A nanobody against BamE from Enterococcus casseliflavus

The target was outer membrane protein assembly factor BamE, from Enterococcus casseliflavus.

Target sequence: MPRRWNRTVTKDLLHQLQEGMSCDQVLEIMGGLPSWRLAILGVESNAWINQEGEAIIVTLSNRTVTGVTWHDQFSETEVK

Starting nanobody, numbered sequentially rather than by an antibody scheme: QVQLQESGGGLVQAGGSLRLSCTVSGRTSSVIFLGWFRQAAGKGREFVAAMFWPLGITYHTDSVKGRFTISKDSAKNTMYLQMNSLKPEDTAVYYCAHERGPYGDVDDLDDFNWGQGTQVTVSS

Modelled complex:
């Protein structure tokens, strides 16, 4: 079952996410599981990606949000 | 349906440098994580460095920090590992890997699909 696409990835959702939130709070806001998740040395990167290539990336350490970023094809230039 | 091909391994003296390449083919748009692992003779395969491909965010294990640099050439669908100041303990087969499914952990080798590996040998 492909889980790479989330239907509702918007700037409105991005603005509801804050550092310090728990994993459960993030899942409640995002309305479901991320398209992609990878744990690297105790840091968890989670990406909700829609079919338009827009994404919210949430980084957690100790199950607590430490970073939230927006990504799309246009924003790749801004993130350099 | 993603294929990985490593190249660039070889024999080098301690203190030397090598650059490894991992070329990605097939469904390349589906790759989000691409990383390097290594396996020394008689040991388990361990995480070395990785890139969150869409944003170019990089990660390195402590033992290679400051010596190894990961980079990409998106036009060639190729990730590079520049290895400087090589030590005999860096001797291993180096593998390129991408996530098998949407969820993974670099300490869980079953979460990844692998290339065939390229041997790096560092003599003292």
């Amino acid at each position: 079952m492909p889980r790479r696409w989330n239907r509702t990835v918007t700037k409105d959702l991005l603005h509801q996410l804050q550092e310090g939130m728990s994993c459960d709070q993030v899942l409640e806001i995002m309305g479901g599981l991320p398209s992609w998740r990878l744990a690297i040395l105790g840091v968890e990167s989670n990406a909700w990606i829609n079919q338009e290539g827009e994404a919210i990336i949430v980084t957690l350490s100790n199950r607590t949000v430490t970073g939230v970023t927006w990504h799309d094809q246009f924003s790749e230039t801004e993130v350099k | 349906q993603v294929q990985l091909q490593e190249s660039g391994g070889g024999l080098v003296q301690a203190g030397g440098s090598l650059r490894l390449s991992c070329t990605v083919s097939g469904r390349t748009s589906s790759v989000i994580f691409l990383g390097w692992f290594r396996q020394a003779a008689g040991k388990g395969r361990e995480f070395v460095a990785a890139m969150f491909w869409p944003l170019g965010i990089t990660y390195h294990t402590d033992s290679v920090k400051g010596r190894f640099t990961i980079s990409k050439d998106s036009a060639k669908n190729t990730m590079y590992l520049q290895m400087n100041s090589l030590k005999p303990e860096d001797t291993a087969v180096y593998y390129c890997a991408h996530e098998r499914g949407p969820y993974g952990d670099v300490d869980d080798l079953d979460d990844f699909n692998w290339g065939q590996g390229t041997q790096v040998t560092v003599s003292s």

All the structures here were computed rather than measured, so every effect on binding is a prediction.

Step 1. We begin with Asp105Gln, whose predicted binding was weaker than that of the starting design. Asp105, in the binder's CDR3 loop, had rested against target Ala39. With glutamine, which is longer and uncharged, the complex could not be modelled reliably, so the contacts offered no explanation.

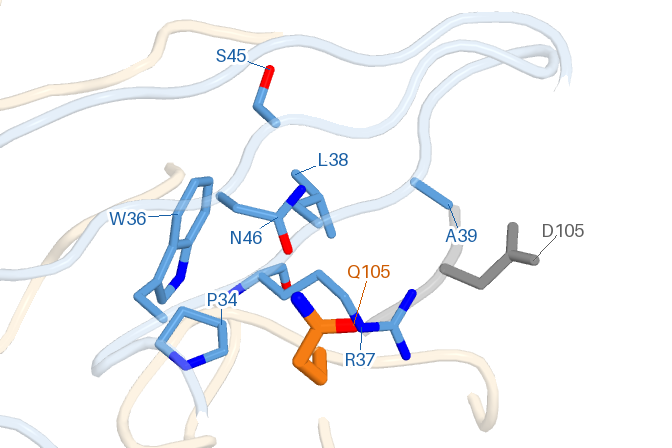
Asp105Gln overlaid on the earlier pose near target Arg37, Leu38 and Ala39, with the old side chain gray, the new one orange and target residues blue. In every panel, a dashed line is a polar contact in that particular model; the text counts only contacts that most of the models share.

Step 2. Leu55Met+Asp105Pro was predicted to destabilize the complex. Binder Leu55, in CDR2, had packed against target Ile57, and Asp105 against target Ala39, but the variant had no dependable pose. Proline may have strained a stretch of CDR3 that hydrogen-bonded to the target's backbone, though the methionine could also have been responsible.

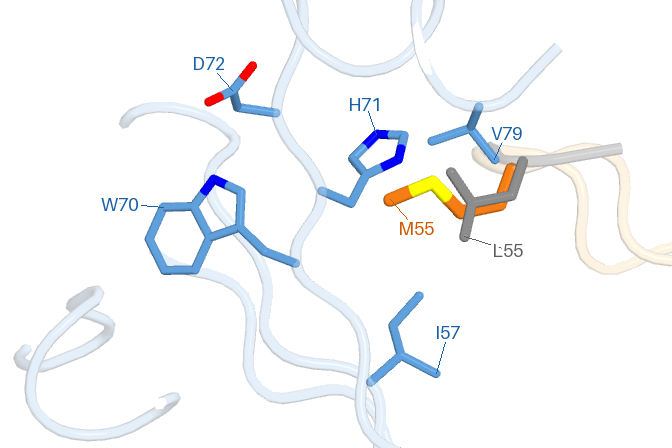
Leu55Met overlaid on the earlier pose, with target Ile57, Trp70 and His71.

Step 3. Tyr103Ser+Gly104Asn, in CDR3, had a roughly neutral influence on predicted binding. Tyr103 had lain against target Pro34, Trp36 and Arg37 and hydrogen-bonded to the backbone of Pro34; serine offered only a hydrogen bond to Arg37. Asn104 kept glycine's backbone bonds to target Arg37 and Ala39, which suggested that this backbone pairing mattered more than the ring. We stayed with the starting design.

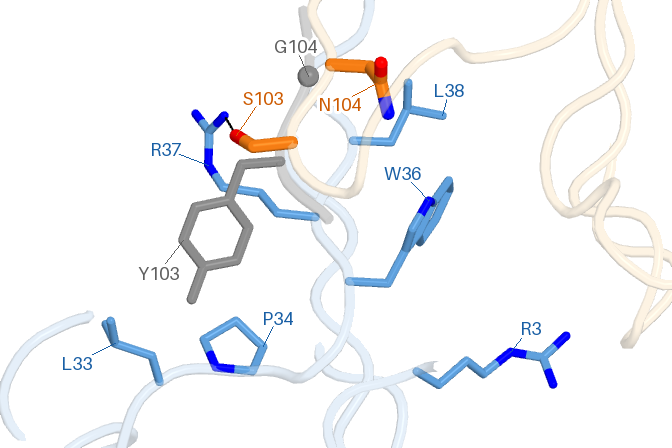
Tyr103Ser+Gly104Asn beside target Pro34, Trp36, Arg37 and Leu38.

Step 4. For Ile32Gln, in CDR1, the prediction was essentially unaltered binding. Isoleucine had packed on target Trp36, whereas the polar glutamine only grazed it. The binder shifted, and its Lys72 formed a salt bridge with target Glu76, perhaps making up the loss.

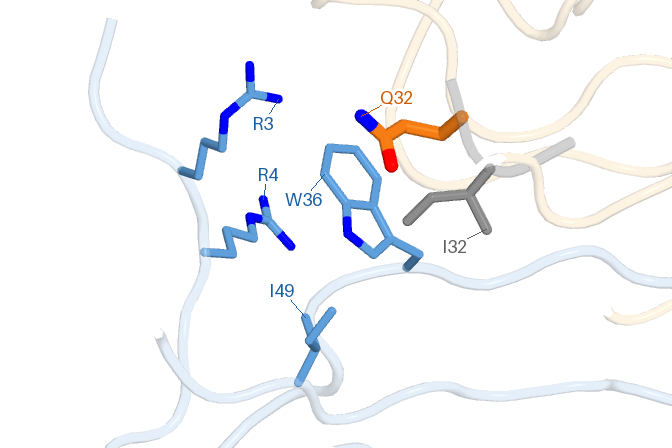
Ile32Gln with target Arg4, Trp36 and Ile49.

Step 5. With Phe33Tyr+Val106Ile, the nanobody was expected to be a looser partner. Phe33, in CDR1, had touched target Trp36, Leu38 and Ile40, while Val106, in CDR3, had packed on target Ile40 and paired with the backbone of Ala39. Each edit added a little bulk at this hydrophobic patch, but the resulting pose was too uncertain to show whether either caused crowding.

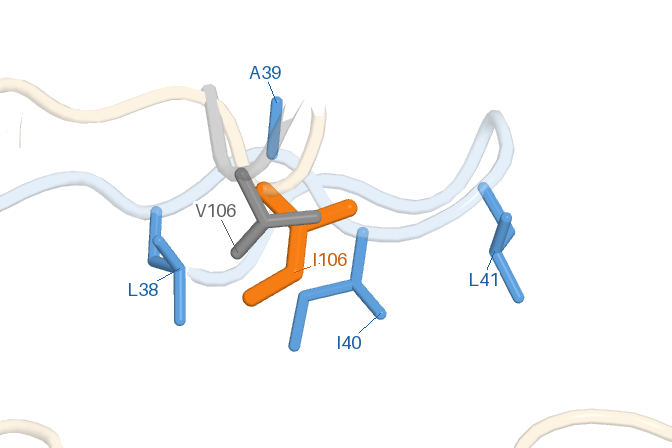
Val106Ile near target Leu38, Ala39, Ile40 and Leu41.

Step 6. Next came Pro102Met, in CDR3, whose computed binding was on par with that of the best design so far. Methionine kept the backbone bond to target Arg37 and added packing on target Ser35. As the pose shifted, however, binder Tyr103 lost its hydrogen bond to target Pro34 and its contact with Trp36. Gains and losses apparently balanced.

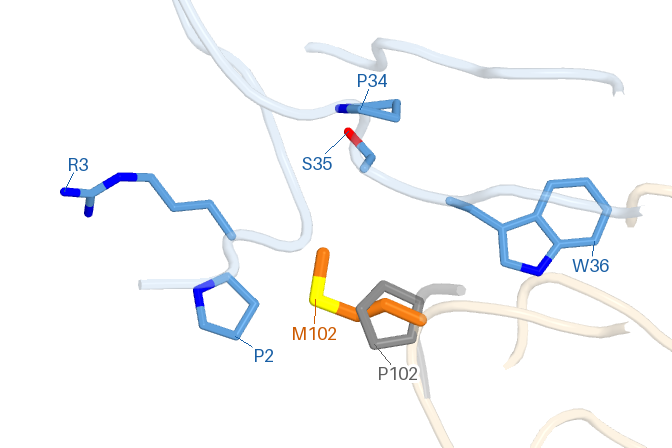
Pro102Met with target Pro34, Ser35 and Trp36.

Step 7. Phe33Met+Leu55Gly left the modelled complex about as stable as before. Met33 still reached target Trp36 but no longer Leu38 or Ile40, and Gly55 gave up leucine's contact with target Ile57. Those contacts seemed dispensable at this stage, and the starting design remained our reference.

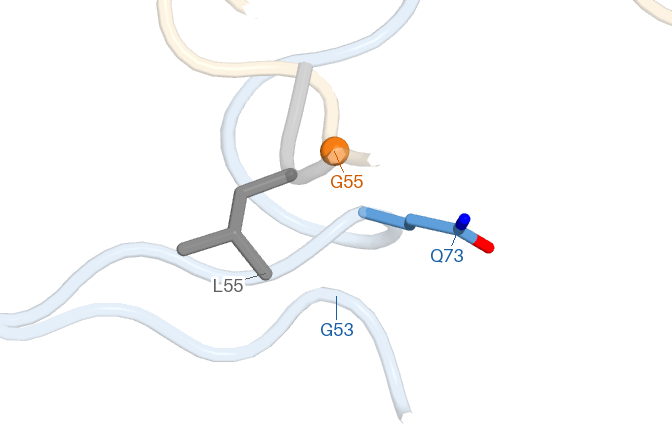
Leu55Gly near target Gly53 and Gln73, with the old binder overlaid on the new pose.

Step 8. Gly101Phe+Gly104Gln, both in CDR3, disfavored binding in the prediction. Gly101 had only brushed target Trp36, and Gly104 had paired with the backbone of target Arg37 and Ala39. No trustworthy pose emerged. Since position 104 had accepted asparagine, the bulky ring at 101 was a plausible suspect, but it was not tested alone.

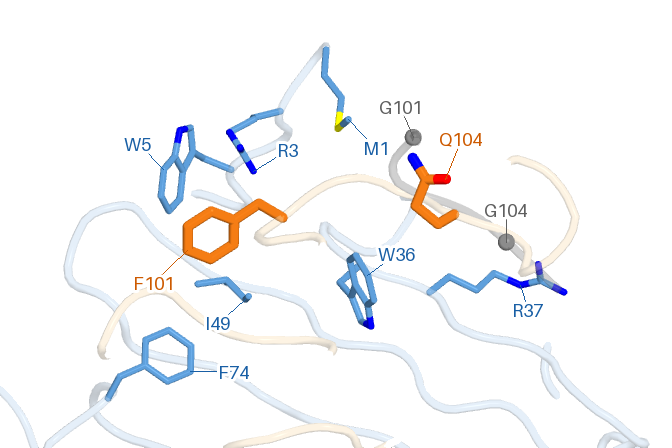
Gly101Phe+Gly104Gln near target Trp36, Arg37 and Phe74.

Step 9. Ile32Lys+Ile57Glu gave greatly improved predicted binding. In a shifted pose, Lys32 kept the contact with target Trp36, added packing on target Phe74 and hydrogen-bonded to the Phe74 backbone. Lysine suits such a site because its hydrocarbon stem can lie against aromatic rings while its tip donates hydrogen bonds. Binder Pro54 also gained contact with Phe74. Binder position 57, in CDR2, made no lasting contact before or after, though we could not exclude a contribution from its new charge. Both edits were carried forward.

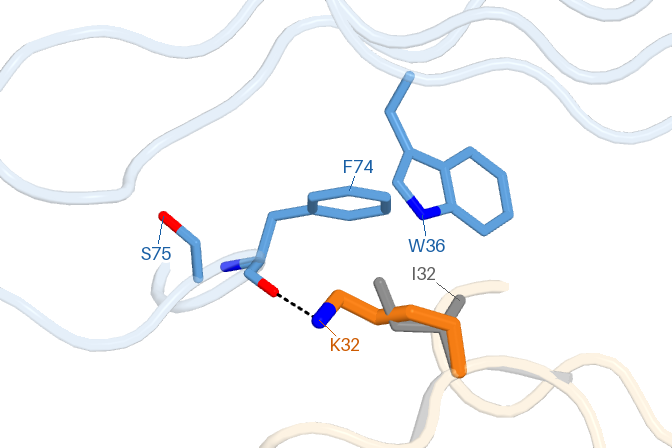
Ile32Lys with target Trp36, Phe74 and Ser75, the old binder overlaid on the new pose.

Step 10. Adding Gly56Asp+Glu99Asn made the nanobody a tighter predicted partner. Position 56, in CDR2, had no persistent target contact either way. Glu99, in CDR3, had originally formed a salt bridge with target Arg4, but by now it only skimmed target Trp36, as did asparagine. The benefit may have been indirect: binder Val24 and Val31 gained packing on target Val79, and Val31 also bonded to its backbone. We kept both edits.

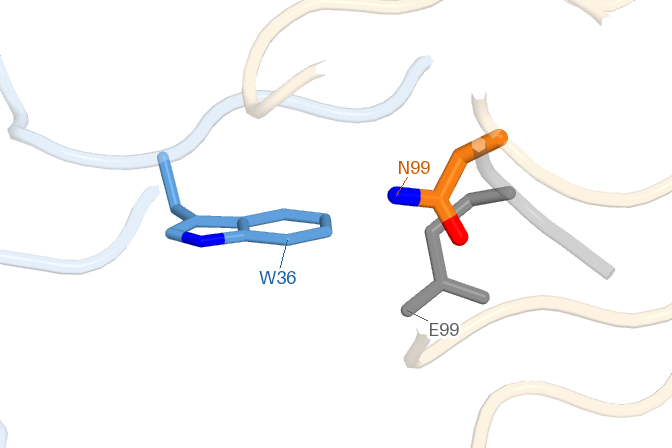
Glu99Asn beside target Trp36.

Step 11. The Lys32Trp+Val106Ala variant was predicted to bind far more weakly than the best design so far. Lys32 had packed on target Trp36 and Phe74 and hydrogen-bonded to the backbones of Phe74 and Thr77. Tryptophan lost all of these and lay on target Leu38 instead. Ala106 retained the backbone bond to target Ala39 and the contact with Ile40, albeit with a smaller side chain. The larger visible change was at position 32, but either edit could have contributed.

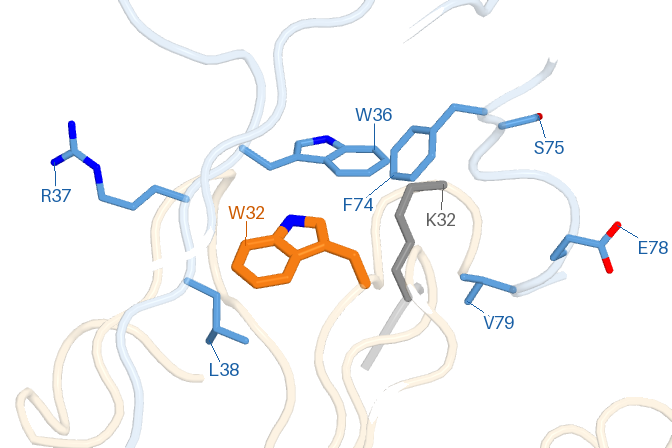
Lys32Trp with target Trp36, Leu38 and Phe74.

Step 12. Gly104Ile stabilized the modelled complex. Isoleucine preserved the backbone bonds to target Arg37 and Ala39 and added packing on target Leu38. Its branched, nonpolar side chain favors extended backbones and suits a leucine neighbor, which probably explained the gain. Binder Pro54 and Leu55 also met target Trp36, and binder Tyr59 met Leu38, although the backbone bonds from Lys32 to target Phe74 and from Val31 to target Val79 disappeared. This became the best design so far.

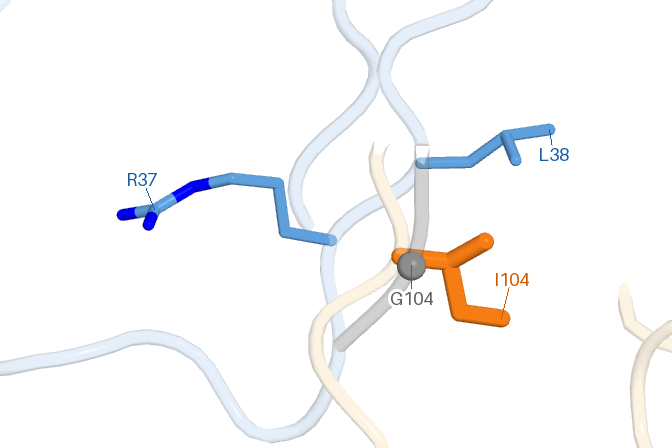
Gly104Ile beside target Arg37 and Leu38.

Step 13. Arg27Leu, in CDR1, had little influence on predicted binding. Arginine had made no sustained contact, while leucine packed on target Val79. The pairing was chemically reasonable, but binder Val31 already touched that residue, and extra coverage apparently added little. The edit was not retained.

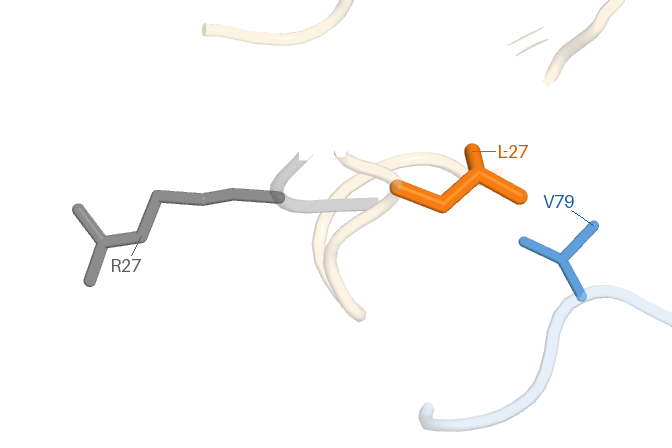
Arg27Leu and target Val79, with the old binder overlaid on the new pose.

Step 14. Val31Phe+Phe33Tyr returned much the same computed binding. Phe31 packed on target Val79, as valine had, and restored the backbone bond there, while binder Ser30 gained a hydrogen bond to target Glu78. Tyr33, however, made only glancing contact with target Leu38 and Ile40, where phenylalanine had packed on Leu38. The effects may have cancelled, and neither edit was kept.

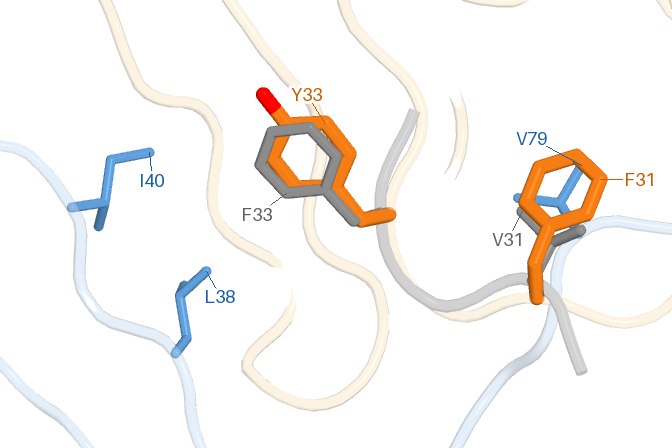
Val31Phe+Phe33Tyr with target Leu38, Ile40 and Val79.

Step 15. With Phe33Ser, the target was expected to find the nanobody a much looser partner. Phe33 had packed on target Leu38, and with serine the binder could not be placed with any certainty. Methionine and tyrosine had each been tolerated here in a paired edit, so the position probably needed a sizeable, mostly nonpolar side chain, perhaps also to support the binder's own loops.

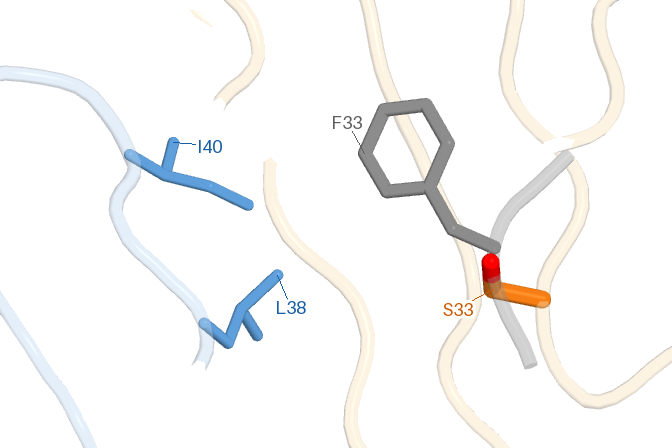
Phe33Ser near target Leu38 and Ile40.

Step 16. Predicted binding for Phe52His+Tyr103Phe was comparable to that of the best design so far, which we retained. His52, in CDR2, packed on target Trp36 and Leu38 just as phenylalanine had. Phe103 lost the hydrogen bond to target Pro34 but kept the packing and extended it to target Leu33. As with serine earlier, tyrosine's hydroxyl appeared unnecessary.

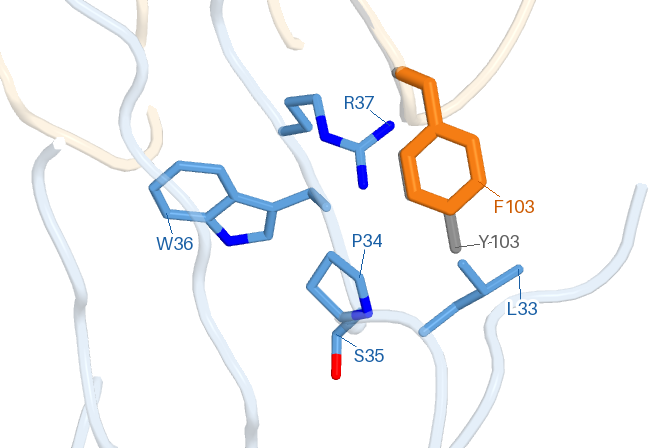
Tyr103Phe with target Leu33, Pro34, Trp36 and Arg37.

Step 17. Lys32Arg+Asp108Asn left the computed stability essentially unchanged. Lys32 by now had only a marginal contact with target Glu76, and arginine turned this into a salt bridge. Position 108, in CDR3, made no steady contact in either form. Salt bridges often gain little over the hydration they replace, which may have been the case here. Neither edit went forward.

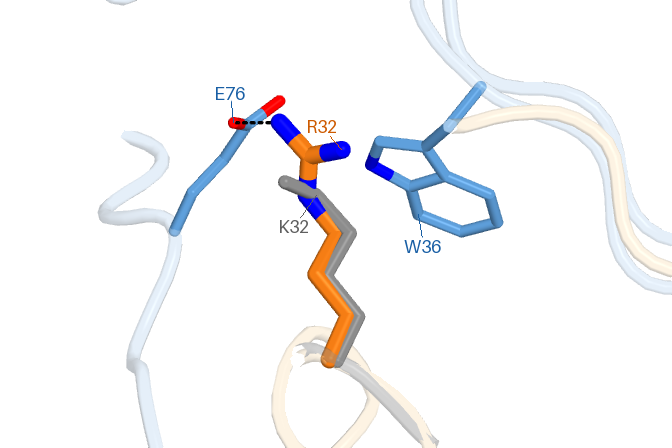
Lys32Arg with target Trp36 and Glu76.

Step 18. Ile104Arg+Val106Phe strongly disfavored predicted binding. The original residues had paired with the target backbone at Arg37 and Ala39 while packing on Leu38 and Ile40, and the variant yielded no credible pose. A positive charge near target Arg37, or a large ring against Ile40, could have disrupted that arrangement; the pair did not tell us which.

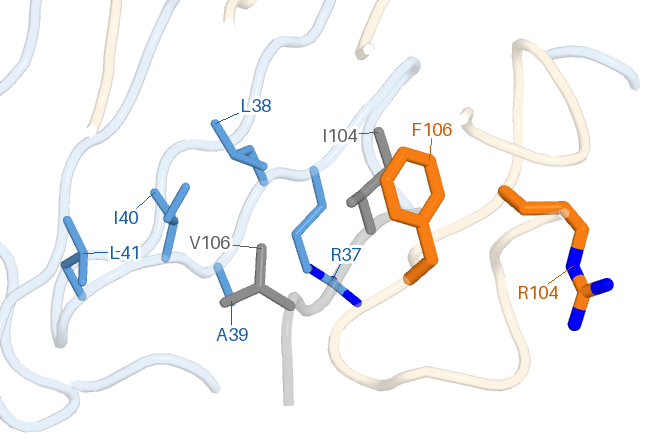
Ile104Arg+Val106Phe overlaid on the earlier pose, with target Arg37, Leu38, Ala39 and Ile40.

Step 19. For Ser29Asn+Asp105Trp, the prediction was largely unaltered binding. In CDR1, Asn29 formed a hydrogen bond involving backbone with target Glu78, which serine had scarcely reached. Trp105 packed on target Ala39, as aspartate had. There was evidently room for a large side chain in this design, so size alone was an unlikely explanation for the earlier glutamine result. The pair was not adopted.

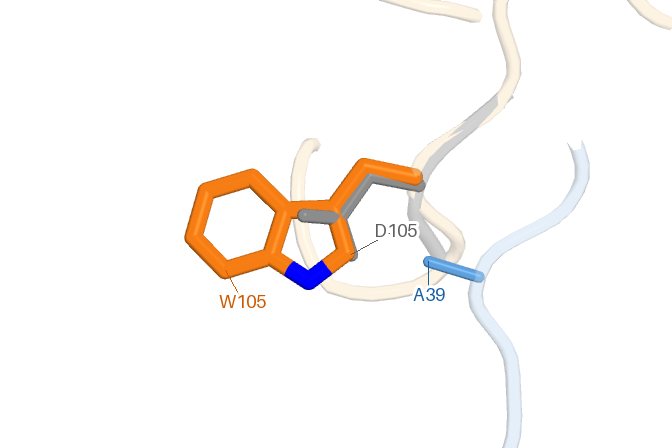
Asp105Trp beside target Ala39.

The best design overall was the one from step 12, carrying Ile32Lys+Gly56Asp+Ile57Glu+Glu99Asn+Gly104Ile. It was predicted to bind far better than the starting nanobody, with a confidently modelled interface.

Final sequence: QVQLQESGGGLVQAGGSLRLSCTVSGRTSSVKFLGWFRQAAGKGREFVAAMFWPLDETYHTDSVKGRFTISKDSAKNTMYLQMNSLKPEDTAVYYCAHNRGPYIDVDDLDDFNWGQGTQVTVSS

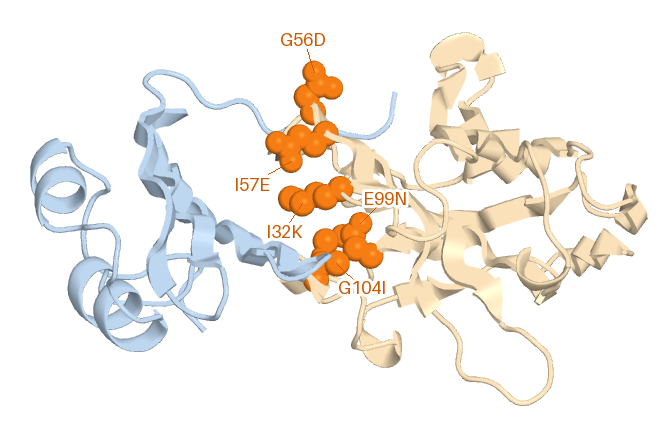
The whole final complex, with the target pale blue, the binder pale orange and the side chains that differ from the start shown as orange spheres.

So what did this target want? The predictions favored a binder that paired with the strand from target Trp36 to Ile40 and covered its hydrophobic side chains. Binder Pro102, Ile104 and Val106 supplied the backbone bonds to target Arg37 and Ala39. The clearest side-chain preference was for isoleucine over glycine at 104, against target Leu38. Valine was the safest choice at 106, where every replacement, always in a pair, weakened predicted binding.

Around that strand, the predictions favored a substantial nonpolar residue at binder position 33 and accepted phenylalanine or histidine at 52. Binder Pro54 and Leu55 covered target Trp36, and framework Phe47 joined Tyr59 over target Ile40 and Leu41. Binder Val31 and Trp53 reached target Val79, where additional packing brought no clear gain. A long, basic side chain suited binder position 32, although lysine's benefit was never separated from Ile57Glu and its early contacts faded. Binder positions 102 and 103 tolerated quite different side chains.

The predictions argued against serine at binder position 33 and, in the starting design, glutamine at 105. Less certainly, because these came in pairs, they warned against tryptophan at 32, phenylalanine at 101, glutamine or arginine at 104 and proline at 105. Above all, they favored preserving the backbone pairing and fitting nonpolar side chains around target Trp36, Leu38 and Ile40.